# Mutational analysis of a minibinder against an HPr domain-containing protein

The target was an HPr domain-containing protein from *Thermogemmatispora*.

Target sequence: MPIVERNLVITNKVGLHARPARLLVQTAALFQSQILLQYGAQTVNAKSIVGVLRLGARCGSTIHLRAEGEDAEEAVRSIEELVQRNFDEEEEADRPQGESTTGISSETPA

Starting binder sequence: MFEGMSDKELRAFSKLAKDEIRAGVSKEEAESMIRIMEGLKEEAKDHKFLVSIADEIIAAAEENIRNQ

The predicted pose of the binder on its target:
């Protein structure tokens, strides 16, 4: 059985709260592999919403991801991608949406 | 915390949490879940459906504790 491990840094501002935790659990549940998360002395099942919420990983935390199973590589990749996208959370703090180049697309029919 | 979750997403979250709690978690885990849900209710006081979801999860955790 393949075993794939990865250290992931939580960079979304709220950490593994309800929505990010549910998204992580939902993603992990798509795969057959056993998927474990470790933070500090705690190891939890990534498919357990109680475990993931209890893990208490905050912004800046490094969690260790371990997947074991035929789809372990895909599982790790999918969870890593979710983490890299900050669980699709865009808590506005220092990324004003108005700074994007949305003003480039203008129509000036003369 | 629950911002941006649709009713379907909230129901899915609730089902996951309740099913796991009812299948059996430690007393410590159930107590932690209560604290987490109470915190979320405080942040989302104007979202009646969300508050009801949190209350359902709290009730399941309290029942789990009583059954231990």

All structures and binding effects described here were computed rather than measured, and experiments might show otherwise.

## 1. Methionine 33 to tyrosine

With methionine 33 changed to tyrosine, the candidate was predicted to bind less strongly than the starting design, which remained the reference (the best design so far). In binder helix 2, Met33 had rested against target Val50 and Leu53, whereas tyrosine met Ile49 and Val50. Binder Glu20 lost contact with target Val50, and binder Glu29 with target Arg54, although binder Leu16 gained target Arg22 and Val25. The rigid ring probably fitted this hydrophobic patch less well than flexible methionine.

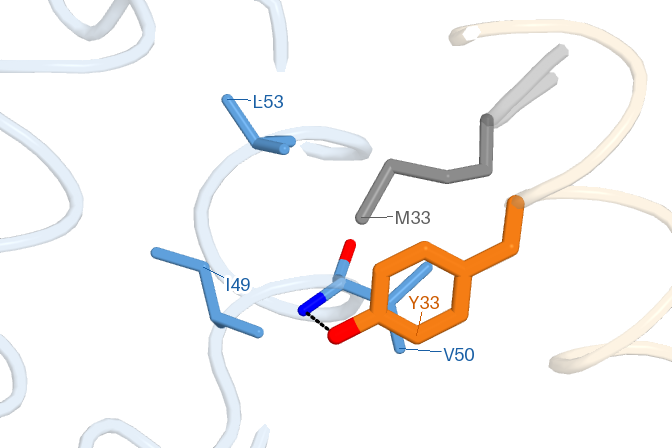
Methionine 33 (gray) to tyrosine (orange), with target Ile49, Val50 and Leu53 in blue. Each close-up shows one of several predicted models, with close polar atoms joined by dashes; the description keeps to bonds found in a majority of the models.

## 2. Serine 32 to aspartate

Modelling serine 32 to aspartate suggested better binding. Serine, in helix 2, already touched target Arg54. Aspartate kept that contact and added a salt bridge, so the pairing of opposite charges was the likely source of the gain. This candidate became the reference.

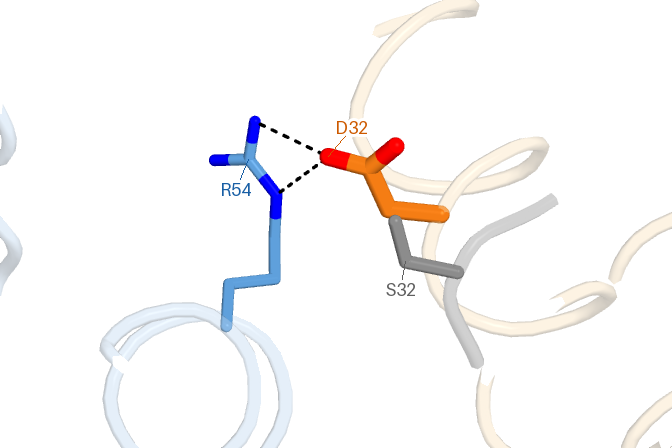
Serine 32 to aspartate, with target Arg54.

## 3. Methionine 1 to phenylalanine and isoleucine 21 to arginine

Changing methionine 1 to phenylalanine and isoleucine 21 to arginine gave a large predicted loss of affinity. Met1, in the binder's N-terminal loop, had only grazed target Val14, as Ile21 in binder helix 1 had grazed target Val50. The candidate could not be placed reliably on the target, so its contacts offered no explanation. Neither mutation could be blamed individually, and both were dropped.

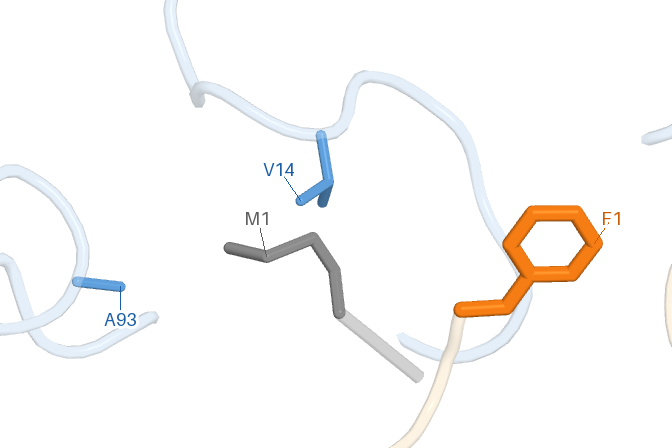
Methionine 1 to phenylalanine, overlaid on the earlier design's pose, with target Val14 and Ala93.

## 4. Serine 14 to alanine

With serine 14 changed to alanine, the target was predicted to be engaged about as well as by the reference. Neither side chain made a lasting target contact from this helix 1 position, consistent with the hydroxyl being dispensable. Serine was retained.

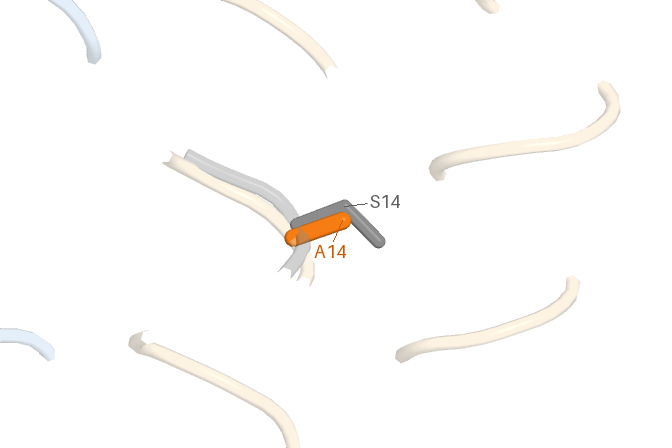
Serine 14 to alanine, with no target residue close enough to draw.

## 5. Alanine 44 to serine

After mutation of alanine 44 to serine, the computed affinity was about the same. This helix 2 position lay outside the interface, and the added hydroxyl found no steady partner on the target. The reference was unchanged.

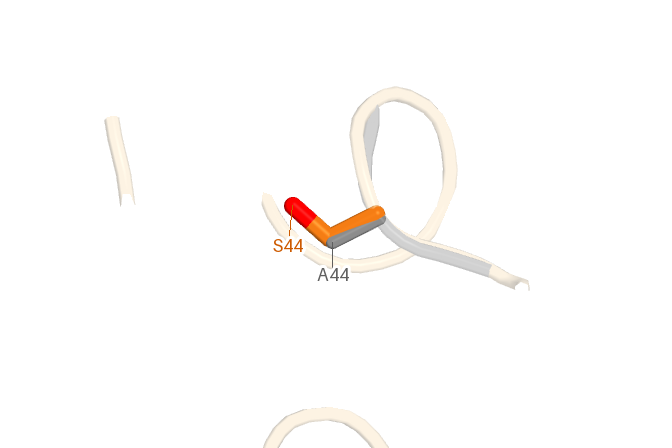
Alanine 44 to serine, with the old binder overlaid on the new pose and no target residue in range.

## 6. Alanine 44 to serine and leucine 50 to arginine

When alanine 44 to serine was combined with leucine 50 to arginine, predicted engagement of the target strengthened. Neither binder position, in helices 2 and 3 respectively, touched the target consistently before or after, so contacts did not explain the gain. Since the serine alone had been neutral, the arginine was probably responsible, by itself or in combination. Both mutations entered the reference.

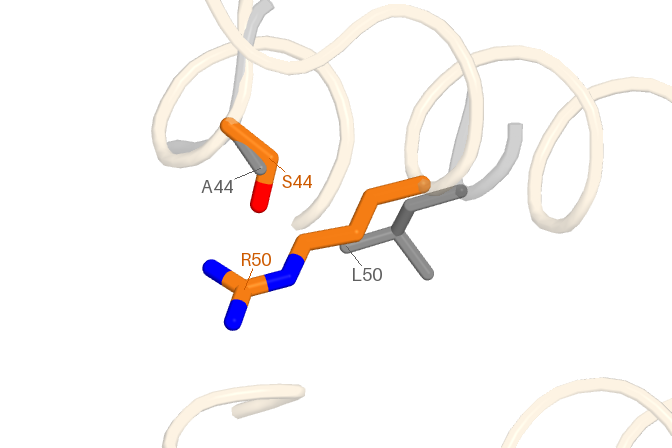
Alanine 44 to serine and leucine 50 to arginine, with no target residue in range.

## 7. Methionine 5 to aspartate

The methionine 5 to aspartate candidate seemed, in the model, to bind about as strongly as the reference. In the binder's loop, Met5 had lain against target Ala18 and Arg19. Aspartate instead hydrogen-bonded to target His17 and the Arg19 backbone, while binder Glu9 gained contact with that arginine. Polar interactions apparently compensated for the lost packing, but the mutation was not kept.

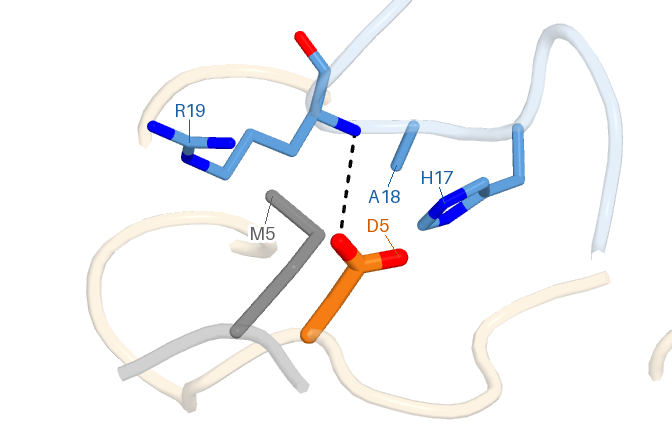
Methionine 5 to aspartate, with target His17, Ala18 and Arg19.

## 8. Methionine 5 to tryptophan

The calculation for methionine 5 to tryptophan suggested poorer binding. Tryptophan touched the same target residues, Ala18 and Arg19, so no lost partner accounted for the result. Its bulky ring may have fitted less comfortably, without the hydrogen bonds that aspartate had supplied. Methionine stayed.

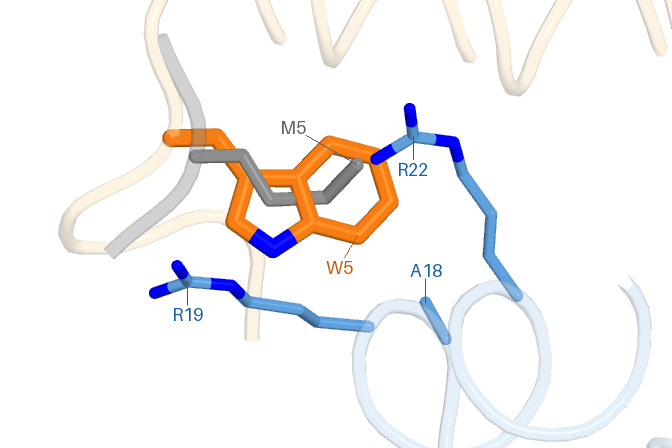
Methionine 5 to tryptophan, with the old binder overlaid on the new pose beside target Ala18, Arg19 and Arg22.

## 9. Leucine 16 to glutamate

Leucine 16 to glutamate left predicted affinity roughly level with the reference. This helix 1 residue exchanged hydrophobic contacts with target Val25 and Ile49 for a salt bridge to target Arg22. The backbone of binder Gly4 gained a hydrogen bond to target Arg19, while binder Ala12 and Glu29 lost touch with target Arg22 and Val50, respectively. Gains and losses appeared to cancel, and leucine was retained.

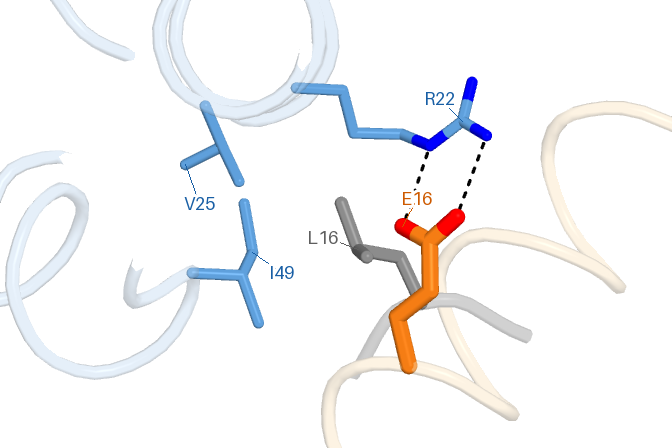
Leucine 16 to glutamate, with target Arg22, Val25 and Ile49.

## 10. Glutamate 20 to threonine

With glutamate 20 mutated to threonine, the modelled target was engaged less well than by the reference. From binder helix 1, Glu20 had hydrogen-bonded to target Ser48 and the Ile49 backbone, and also touched Val50. Threonine still met target Ser48 and Ile49 but lost both bonds and the Val50 contact. It was probably too short to stand in for the carboxylate, and was not adopted.

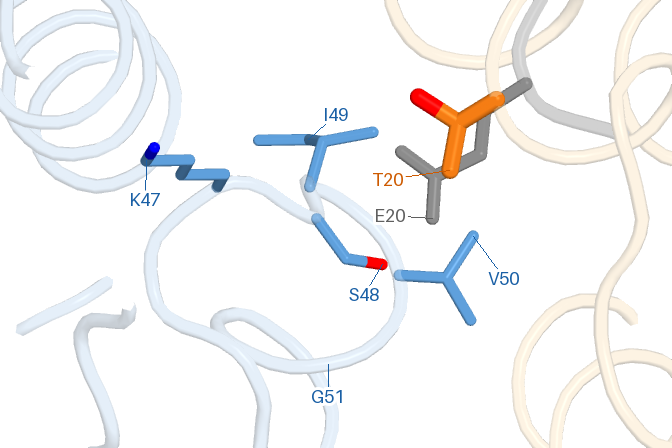
Glutamate 20 to threonine, with target Lys47, Ser48, Ile49, Val50 and Gly51.

## 11. Aspartate 32 to glutamate

After aspartate 32 was changed to glutamate, the expected affinity was lower. The salt bridge to target Arg54 survived, but binder Glu29 and Ile36 no longer lay closely against that arginine. Charge alone therefore seemed insufficient: the extra methylene may have disturbed the fit of the neighbouring side chains. Aspartate was retained.

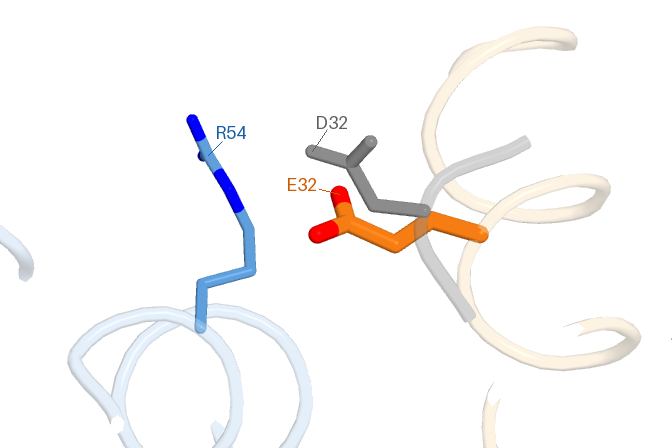
Aspartate 32 to glutamate, with target Arg54.

## 12. Methionine 5 to tyrosine

On mutation of methionine 5 to tyrosine, predicted engagement of the target weakened. Tyrosine stayed against target Arg19 but lost Ala18. Taken with the tryptophan result, this suggested that large aromatic residues suited this loop position poorly. The reference stood.

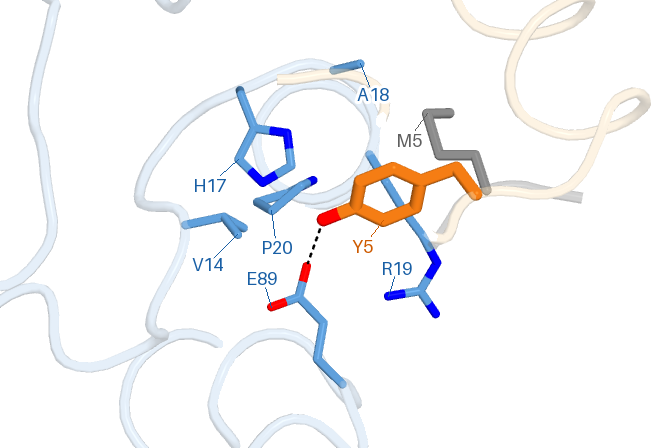
Methionine 5 to tyrosine, with target residues including His17, Ala18 and Arg19.

## 13. Aspartate 32 to asparagine

The aspartate 32 to asparagine candidate appeared, by prediction, to bind less strongly than the reference. Asparagine touched target Arg54 without a salt bridge, and binder Glu29 and Ile36 again lost their packing against it. Because the amide is close to aspartate in size, the result pointed to the value of the negative charge. The mutation was discarded.

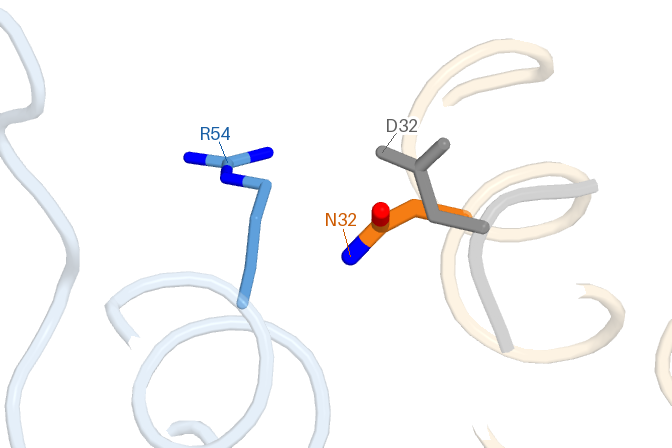
Aspartate 32 to asparagine, with target Arg54.

## 14. Phenylalanine 2 to tryptophan and glutamate 29 to aspartate

Modelling phenylalanine 2 to tryptophan together with glutamate 29 to aspartate suggested essentially unchanged binding. The loop's aromatic residue still met target Ala18. In binder helix 2, Asp29 kept the contact with target Val50 and the salt bridge to Arg54, though not the packing against that arginine. Binder Glu20 also lost target Val50. Both mutations conserved side-chain character, which may explain their joint tolerance; neither was kept.

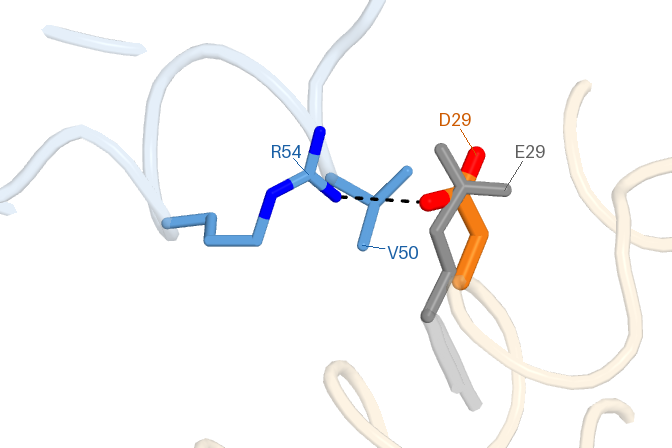
Glutamate 29 to aspartate, with target Val50 and Arg54.

## 15. Aspartate 32 to lysine

Aspartate 32 to lysine produced a large predicted drop in affinity. A positive charge now sat beside target Arg54 in place of the salt bridge. Binder Glu29 lost its packing against target Val50 and Arg54, and binder Ile36 lost the arginine too. Repulsion plausibly explained why the penalty exceeded that of neutral asparagine. Aspartate again stayed.

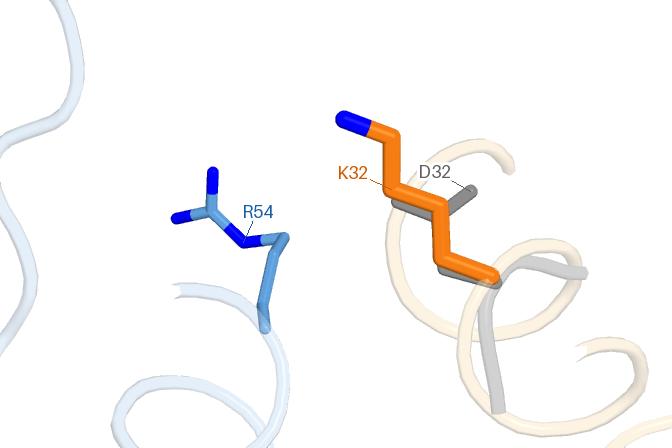
Aspartate 32 to lysine, with target Arg54.

## 16. Lysine 48 to proline

With lysine 48 changed to proline, the target was predicted to be engaged better than by the reference. Neither residue made a persistent target contact. Proline restricts the backbone and can suit the first turn of a helix, so it may have steadied the start of binder helix 3, although this remained conjecture. The mutation was carried forward.

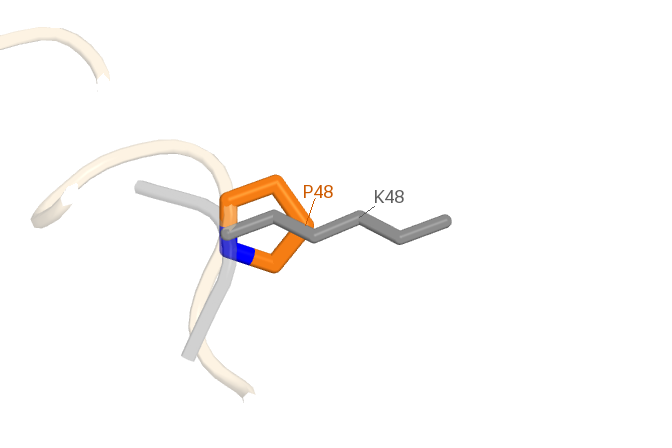
Lysine 48 to proline, with no target residue close enough to draw.

## 17. Leucine 40 to alanine

After mutation of leucine 40 to alanine, the computed affinity was higher. This helix 2 position had no stable target contact in either form, but binder Met1 gained contacts with target Ala18 and Leu53. The smaller side chain may have made room for the N-terminus to settle against the target. This candidate became the reference.

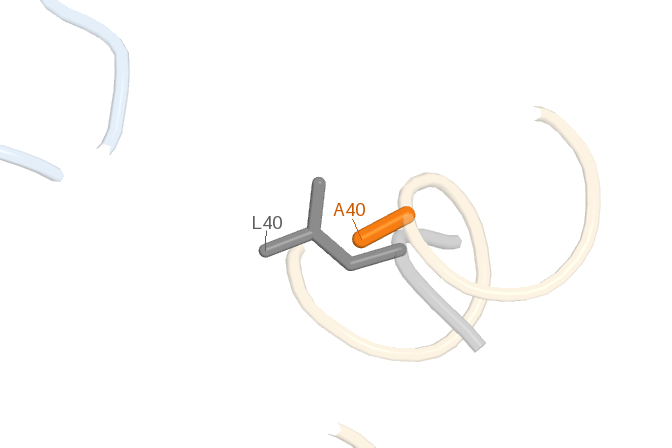
Leucine 40 to alanine, with no target residue in range.

## 18. Glutamate 3 to proline and glutamate 29 to phenylalanine

With glutamate 3 changed to proline and glutamate 29 to phenylalanine, predicted engagement fell sharply. In the binder's loop, Glu3 had rested on target Val14, whereas proline only brushed target His17. Binder Phe29 still touched target Val50 and Arg54 but could not form the salt bridge, and binder Glu20 lost a hydrogen bond to the target Val50 backbone. The missing charge, a stiffer loop or both could have been responsible. Neither mutation was retained.

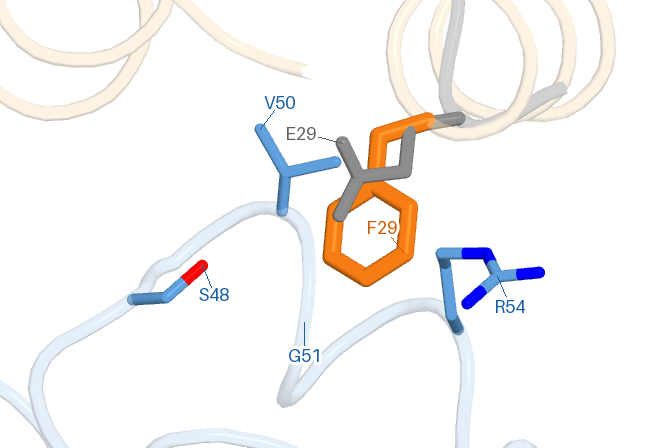
Glutamate 29 to phenylalanine, with target Ser48, Val50, Gly51 and Arg54.

## The final design and the target's preferences

Candidate 17 was the best overall and was predicted to bind far better than the starting design. It carried serine 32 to aspartate, leucine 40 to alanine, alanine 44 to serine, lysine 48 to proline and leucine 50 to arginine, and its interface was modelled with confidence.

Final binder sequence: MFEGMSDKELRAFSKLAKDEIRAGVSKEEAEDMIRIMEGAKEESKDHPFRVSIADEIIAAAEENIRNQ

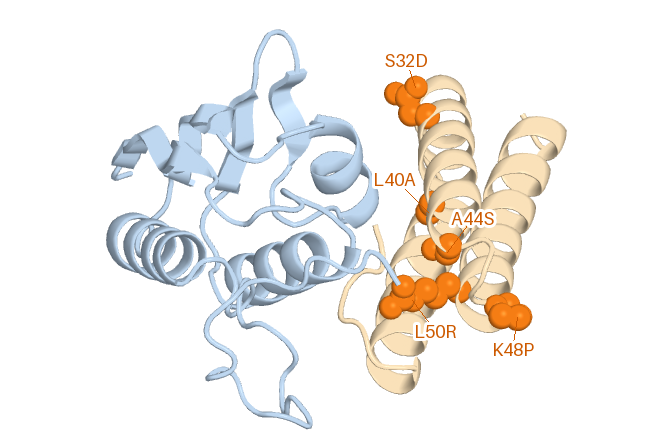
The final complex, with the target pale blue, the binder pale orange and side chains that differ from the start as orange spheres.

The predictions favored acidic residues around target Arg54, which formed salt bridges with binder Glu28, Glu29 and Asp32. At position 32, both charge and length appeared to matter, since aspartate outperformed serine, glutamate, asparagine and especially lysine. Binder position 20 favored glutamate, long enough to hydrogen-bond to target Ser48 and the backbone of Ile49 and Val50.

Binder Phe13, Leu16, Met33 and Ile36 covered the hydrophobic patch of target Ile49, Val50 and Leu53, although position 16 also tolerated a glutamate paired with target Arg22. Binder Met1, Phe2 and Met5 gathered around target Ala18, while binder Glu9 paired with target Arg19. Away from direct contact, the predictions favored binder Ala40, Pro48, and Arg50 in the company of Ser44.

The changes to avoid, by these predictions, were large aromatics at binder position 5, tyrosine at 33, a short threonine at 20 and, most clearly, a positive charge at 32 facing target Arg54.